# Side-chain swaps in a minibinder for an aldehyde-activating protein

The target is an aldehyde-activating protein from Alphaproteobacteria.

Target sequence: MSNTENGFSGSCLCEAVTYETTAMPMMSVNCYCVDCRKVSGSSHSTHAVMMGDAVEIKGDVKVYDRPSDHGAVISRAFCETCGSGVYNLNSNMPAMIFLRASTLDDMEILAPSMNVYASRAASWVALDPKLPTHAEMPEAGAEKTIAENSRK

Starting binder: GIRKVSAERDGDRLTVVFDVPDKKFVKAILIIDPTEFKGRPVQEVVSILIDKDGREYVFDKKANVKNEREMIALVEFQVFMAN

This is the structural model for those sequences.
């Protein structure tokens, strides 16, 4: 049987880049920061958080590296044929891979847990009001000053 | 790094406590309940990060953490998000 029986699969638009996993995401989030908006071509990017070694990726990607203000380099992998963004890597969390939810074959396997950087969303963007929504990153009843980082 | 301090099981619920050696945080508590999502075995995981002032940062979601390695990875990601 397919190795996605209890997991999932995905591909870029032209299907030259594919991935499979037998795992469900550890977590998923909607990010409205400027970098996510620009690389997705949408109001936000949804990320499925996975262990890197749980995901088998095939096909050729090109990678764009960009420093974040958190001291990490974010590597954004996209299909070199069709341009679809497929996954991100974070240099501070090298064991993890962040799959771009737009590439999932079945997006219904995701249940995003929160909206982050929601203050960056355009006023005409509707966010799911049932999700925990953070102007920036999550806070525990105290203010968190990470706004400068979100302007990427 | 992040180290397991304790694990307690109460029926199907697993509660795991981690020391978090970070400049802001000191502890993480994961409360893990098995469940289903669209016919798939998954978990509901409540993560509580505790900072040096005793403040709690709560993450409540469906997740999958099959072992200690994955629990540590989830905590690392949550610490990153909350810093």

All structures here are computed, and every binding outcome is a prediction drawn from them rather than a measurement.

## The binder's strands and loops

The first candidate, R40L, is expected to leave binding as is. Arg40, on the binder's fourth strand, lies against target Met24 and hydrogen-bonds to the backbone of target Gly7. Leucine keeps only the methionine contact, and binder Lys38 also loses its hydrogen bond to the backbone of target Glu108. Both bonds look dispensable. The starting design remains the baseline, the best design so far.

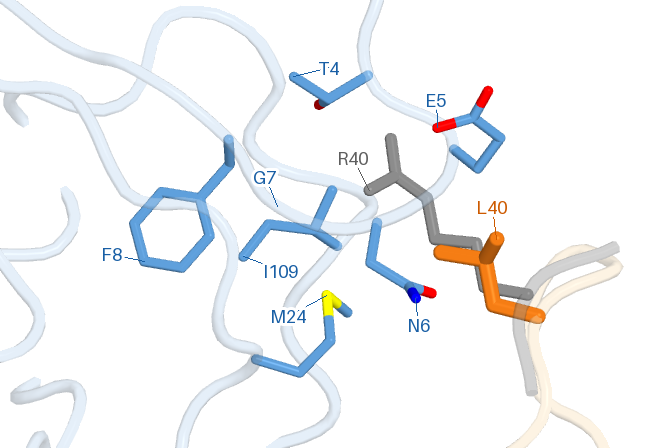
R40L near target Gly7 and Met24, with the old side chain gray, the new one orange and target residues blue. Here and below, any dashes link polar atoms that lie close in one sampled model; the description keeps to bonds found in a majority of the models.

With K38E, the binder is predicted to hold the target more loosely. Lys38 sits in a loop and meets target Glu108 through packing, a backbone hydrogen bond and a salt bridge. Glutamate gives these up and puts a negative charge beside target Asp106 and Glu108. Repulsion probably outweighs a new contact between binder Phe37 and Glu108, and the swap is dropped.

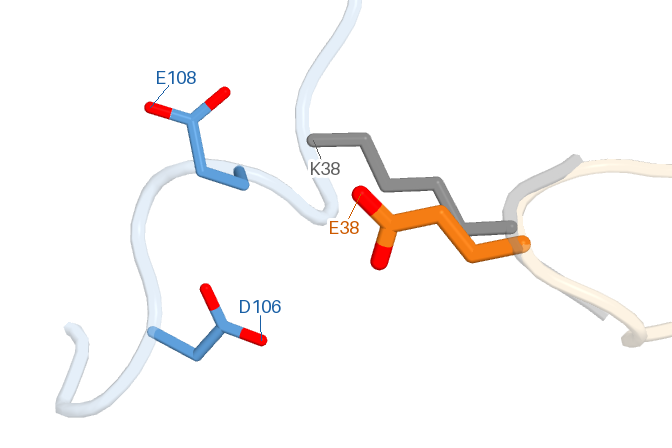
K38E beside target Asp106 and Glu108.

When K61P and V79I are modeled together, the complex is destabilized. On the fifth strand, Lys61 rests against target Ser113, whereas proline touches target Met27 and hydrogen-bonds to Ser113 through its backbone. Helix position 79 makes no lasting target contact with either side chain. Binder Tyr57, Phe59 and Asn64 each lose a contact, so proline may be distorting the strand, but the pair leaves the cause open. Neither swap stays.

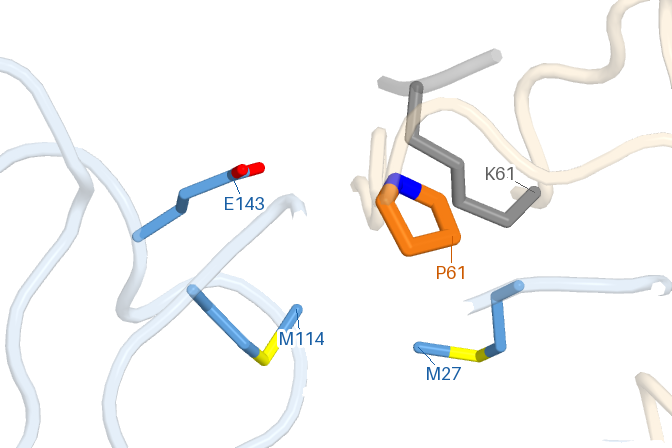
K61P near target Met27, Met114 and Glu143, with the old binder overlaid on the new pose.

A63L is expected to weaken binding. Ala63, further along that strand, only grazes target Met26. Leucine reaches target Met27, but binder Asn64 comes away from target Met24 and binder Ala73 from Met26. The extra bulk seems to cost more nearby than it gains, so alanine stays.

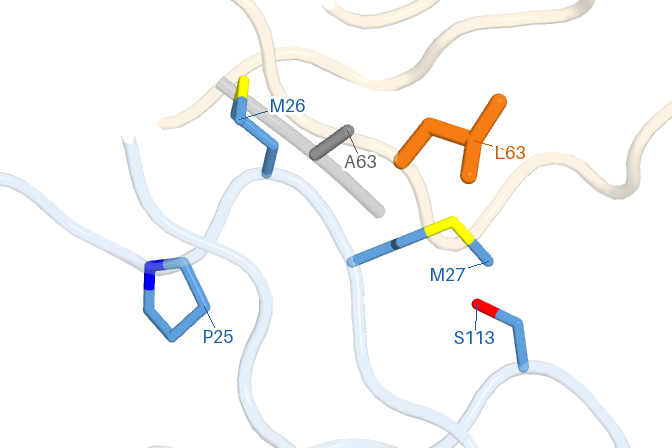
A63L alongside target Pro25, Met26 and Met27.

The A63W candidate is also predicted to bind more loosely. Tryptophan covers both target Met26 and Met27, and binder Pro41 picks up target Asn6, yet binder Ala73 again loses Met26. Two larger side chains giving the same result suggest that room is limited here. The baseline is unchanged.

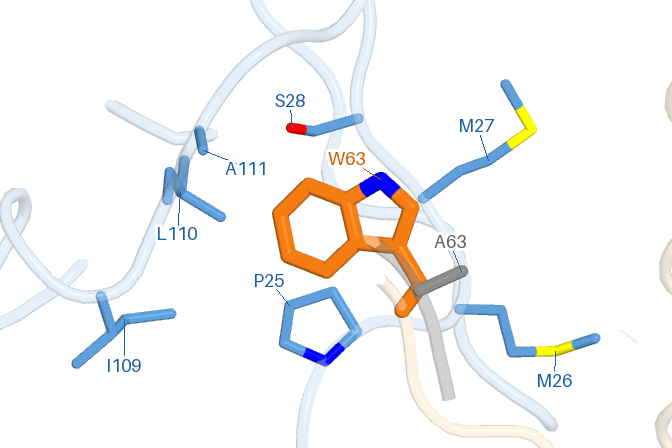
A63W near target Met26, Met27 and Ala111.

Modeling R40N with A82Y destabilizes the complex. Asn40 loses arginine's bond to target Gly7 and merely brushes target Glu5, Asn6 and Met24. On the helix, Tyr82 lies against target Pro138 and Glu139, where alanine hardly reached Pro138. Meanwhile binder Val42 loses Met24 and binder Met81 loses target Met27. Thinner coverage of these methionines may be the problem, though neither swap can be singled out. Both are discarded.

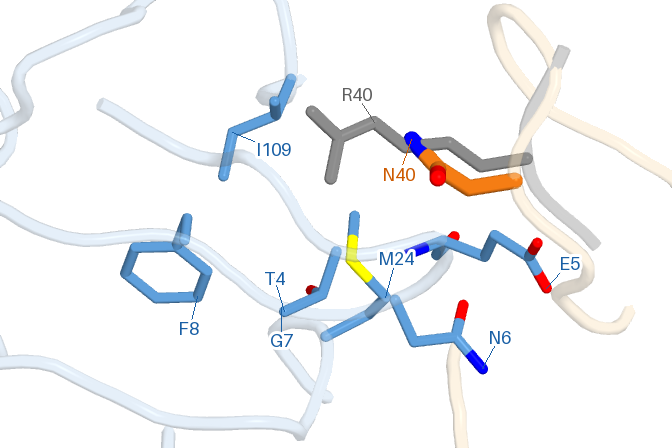
R40N near target Glu5, Asn6, Gly7 and Met24.

## The helix face and the neighboring strand

Y57M combined with A73V is expected to weaken binding. On the fifth strand, methionine keeps tyrosine's contact with target Glu139 but loses target Ala140. In the helix, valine meets the same target residues as alanine: Met26, Met51 and Met96. The whole binder shifts on the target, which could reflect crowding by the branched valine, loss of the flat ring, or both. The pair is set aside.

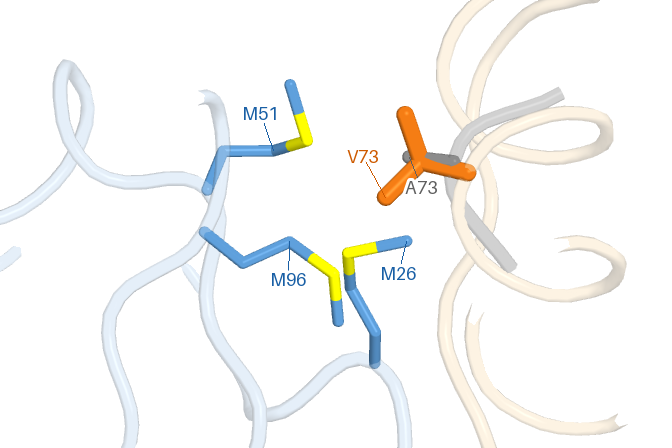
A73V among target Met26, Met51 and Met96.

With F77V in place, the predicted grip on the target is looser. Phe77 projects from the helix into a hydrophobic patch formed by target Met27, Val49, Met93, Met96 and Phe98. Valine reaches only Met93 and Met96, probably leaving much of the patch unfilled, and it is a poor helix former besides. Phenylalanine stays.

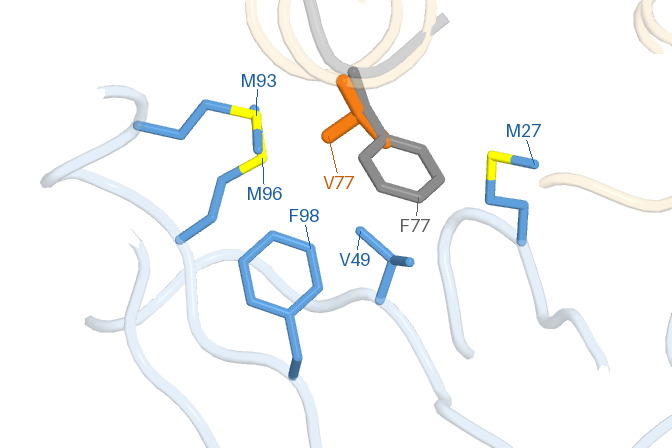
F77V facing target Met27, Val49, Met93, Met96 and Phe98.

When R69E is modeled, the complex is essentially unaffected. Helix residue Arg69 lies on target Met51 and forms a salt bridge with target Asp53. Glutamate keeps the methionine contact while bringing like charges together. This bridge apparently matters less than the one at binder Lys38, perhaps because water screens it. With no gain, the baseline keeps arginine.

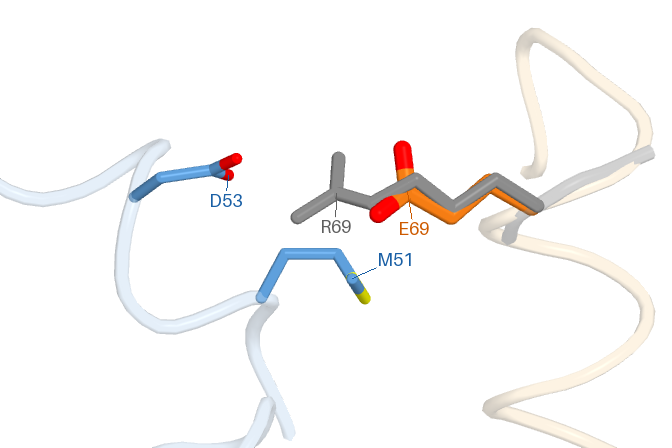
R69E next to target Met51 and Asp53.

R55K is expected to make little difference to binding. Arg55, on the fifth strand, leans on target Ala140, while lysine keeps the positive charge but finds no consistent partner on the target. That contact seems to contribute little by itself. The swap is not taken up.

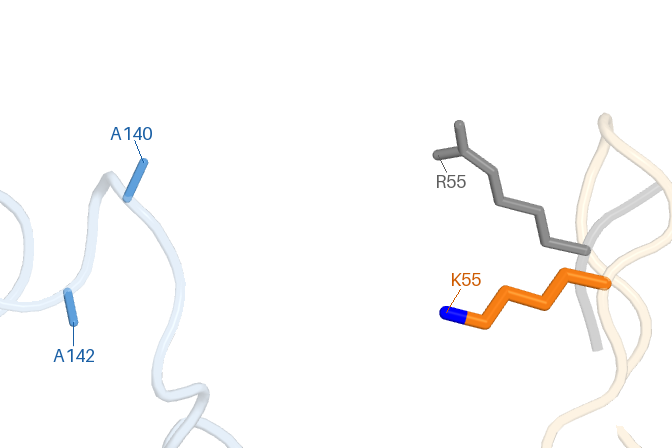
R55K near target Ala140 and Ala142.

## Aromatic side chains and the residues around them

With F80Y, the binder is predicted to bind more tightly. Helix residue Phe80 lies against target His70 and Met93. Tyrosine keeps both and adds packing and a hydrogen bond with target Asn90, while binder Val46 gains a contact with target Ser150. The likely benefit is a hydroxyl that finds a polar partner without sacrificing the ring's packing. This candidate becomes the baseline.

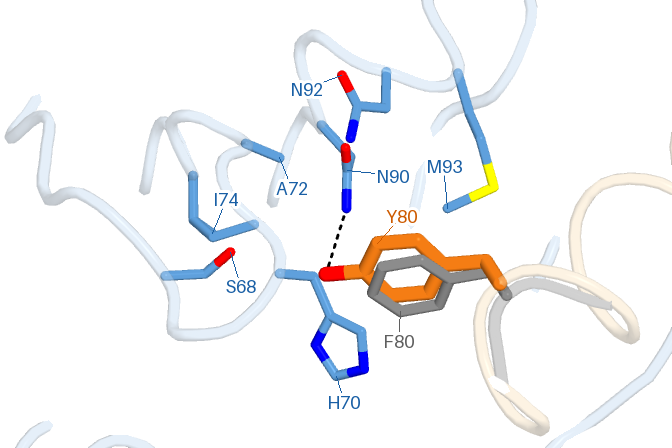
F80Y among target His70, Asn90 and Met93.

Modeling F37Y on that baseline leaves the complex about as stable as before. Phe37, on the third strand, covers target Ile109, Leu110 and Ala111. Tyrosine does too, and adds hydrogen bonds to the backbone of target Glu108 and Leu110, while binder Glu70 loses target Met51. New hydrogen bonds need not pay off, since they may only replace bonds to water. Phe37 is kept.

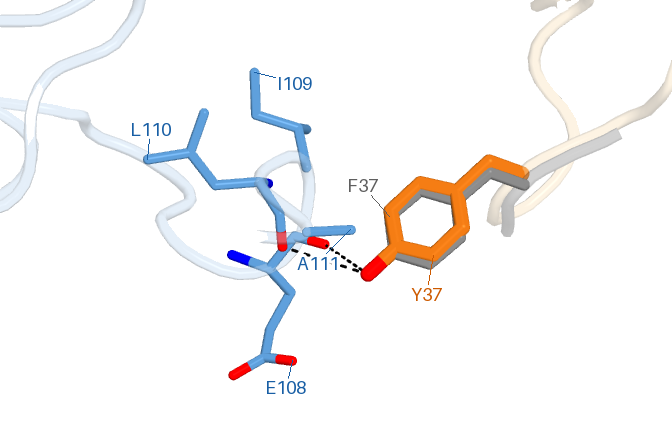
F37Y against target Glu108, Ile109, Leu110 and Ala111.

F59D together with A63G is expected to improve binding. Both are on the fifth strand. Asp59 keeps phenylalanine's contact with target Met114 but loses target Pro138. Gly63 only skims target Pro25 and Met26, whereas Ala63 rests on Met26 in the baseline. Just beyond it, binder Asn64 gains a backbone-to-backbone hydrogen bond with Met26, and binder Val65 settles against that residue. Elsewhere, binder Phe37 loses target Ile109, and Lys38 and Arg40 lose their bonds to the target backbone.

Glycine may let the chains approach more closely, which would fit the results with leucine and tryptophan at 63. Neither swap is tested alone, however, so the credit belongs to the pair. Both enter the baseline.

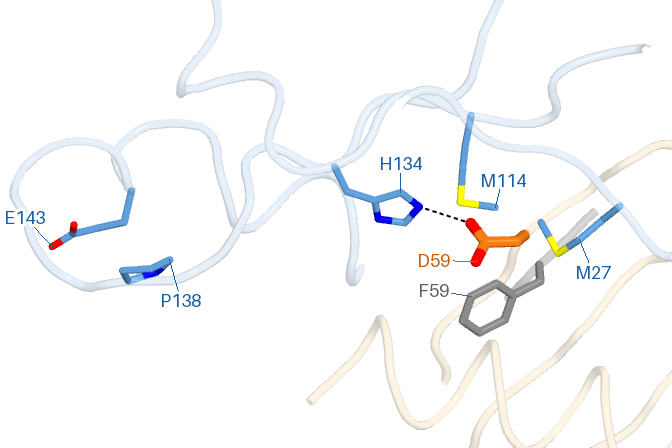
F59D near target Met114, His134 and Pro138.

The F77L candidate is predicted to bind much as the baseline does. Leucine gives up the ring's contacts with target Val29 and Phe98 but holds target Met27, Val49, Met93 and Met96. Small rearrangements follow elsewhere, including binder Asn64 moving its backbone pairing from target Met26 to Pro25. Compared with valine, tried on the earlier baseline, leucine reaches further, suggesting that this patch needs hydrophobic reach more than aromaticity. Phe77 stays, as nothing is gained.

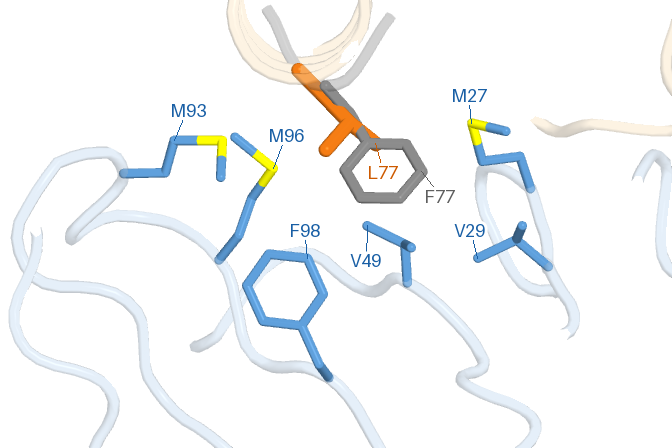
F77L in the patch formed by target Met27, Val29, Val49, Met93, Met96 and Phe98.

## The rim of the interface

When K66R is modeled, the complex is stabilized. Lys66, in the loop before the helix, has no persistent target contact, and arginine only brushes target Thr22, Ala23 and Ala54. Further off, binder Phe37 regains target Ile109, and Lys38 and Arg40 recover their bonds to the backbone of target Glu108 and Gly7. Binder Asn64 loses its bond with target Met26 and one to the backbone of target Pro25, and binder Glu70 leaves Met26. These mixed changes do not clearly explain the gain. Arg66 joins the baseline.

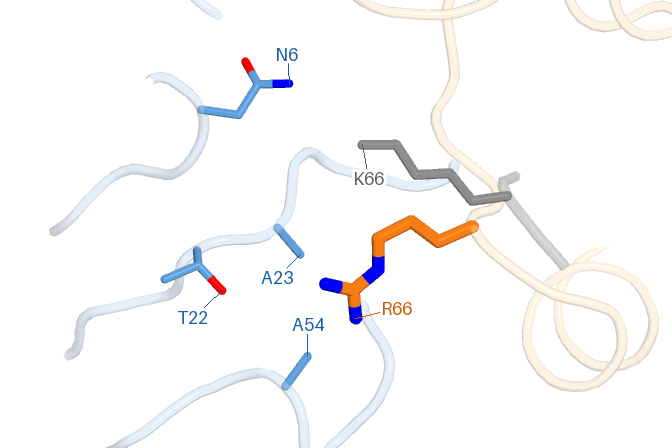
K66R near target Thr22, Ala23 and Ala54.

R55L is expected to weaken binding sharply. Leucine loses arginine's contact with target Ala140, but so does lysine, at no evident cost on the earlier baseline, so that loss is an unlikely explanation. Binder Lys38 and Pro41 lose hydrogen bonds and Asp59 leaves target Met114, while Lys61, Asn64 and Glu70 gain contacts. The position may need a long, positively charged side chain, although the contacts do not account for so large a drop. The swap is rejected.

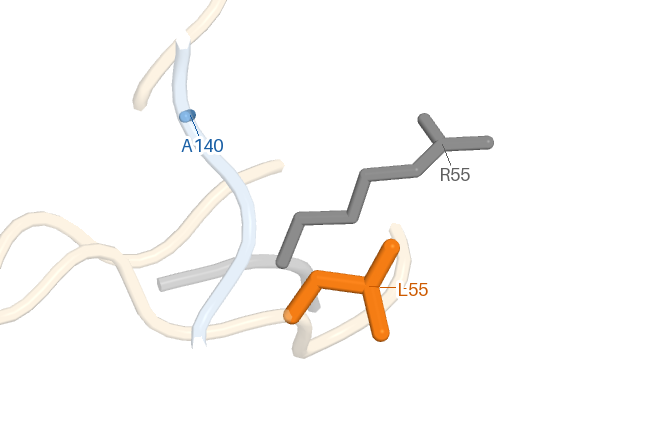
R55L beside target Ala140.

With E56H, the binder is predicted to bind more loosely. Glu56, on the fifth strand, makes a backbone-to-backbone hydrogen bond with target Gly141, whereas histidine barely reaches target Ala140 and Gly141. Binder Asn64 and Glu70 gain contacts around target Met26, but the contacts of Phe37, Lys38 and Arg40 that returned with K66R disappear again. Since the lost Gly141 bond belongs to the backbone, the side chain presumably acts indirectly, through the strand's position. Glu56 is retained.

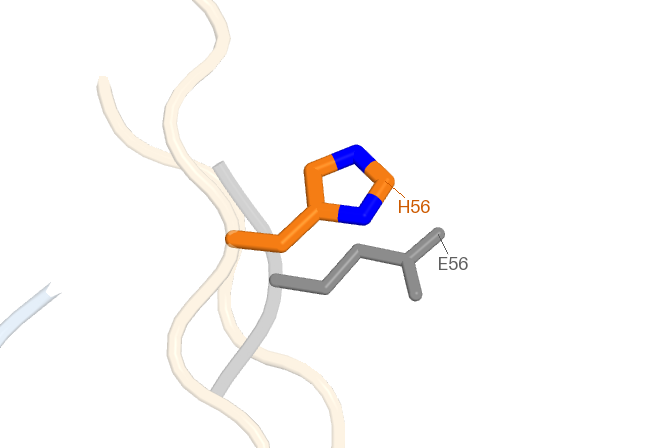
E56H, with no target residue close enough to be drawn.

Modeling N83D leaves the complex largely unaffected. The binder's last residue only grazes target His70 as either asparagine or aspartate, and binder Lys38 loses some packing against target Glu108. The terminus seems too peripheral for the added charge to matter, and the baseline stands.

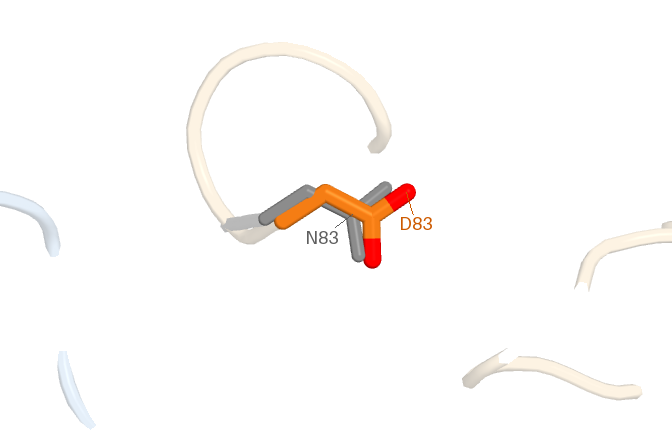
N83D, with no target residue near enough to appear.

## The whole interface

The best design is the K66R candidate, which also carries F80Y, F59D and A63G. It is predicted to bind far better than the starting design, and its modeled interface is a confident one.

Final binder: GIRKVSAERDGDRLTVVFDVPDKKFVKAILIIDPTEFKGRPVQEVVSILIDKDGREYVDDKKGNVRNEREMIALVEFQVYMAN

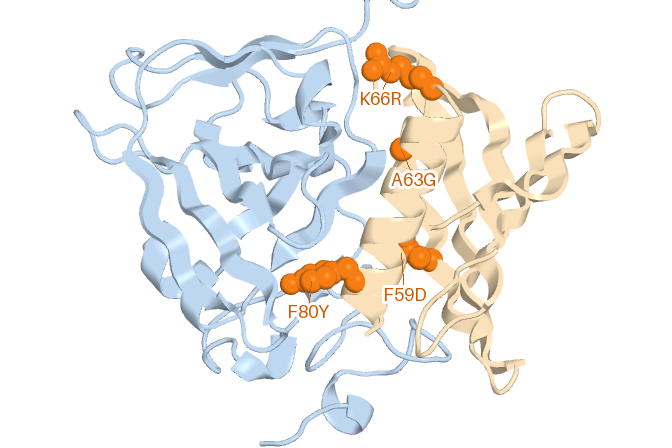
The final complex, with the target pale blue, the binder pale orange and side chains that differ from the start shown as orange spheres.

The predictions favor a hydrophobic helix face against this target's methionine-rich surface. Binder Ala73, Leu74, Phe77 and Met81 together cover target Met26, Met27, Met51, Met93, Met96 and Met114. Position 77 needs the reach of phenylalanine or leucine, and position 80 does better with tyrosine, which can hydrogen-bond to target Asn90.

Around that core, the models favor lysine at binder position 38 facing target Glu108, and accept either phenylalanine or tyrosine at 37. Along the fifth strand they favor arginine or lysine at 55, glutamate at 56, and Asp59 paired with Gly63, which leaves binder Asn64 and Val65 lying along target residues 24 to 26. Arginine is preferred at 66 for unclear reasons, while the charge at 69 and 83 seems to matter little.

The swaps to avoid, on these predictions, are glutamate at 38, bulky side chains at 63, valine at 77, histidine at 56 and especially leucine at 55. K61P with V79I, R40N with A82Y, and Y57M with A73V are disfavored as pairs, with the role of each individual swap unresolved.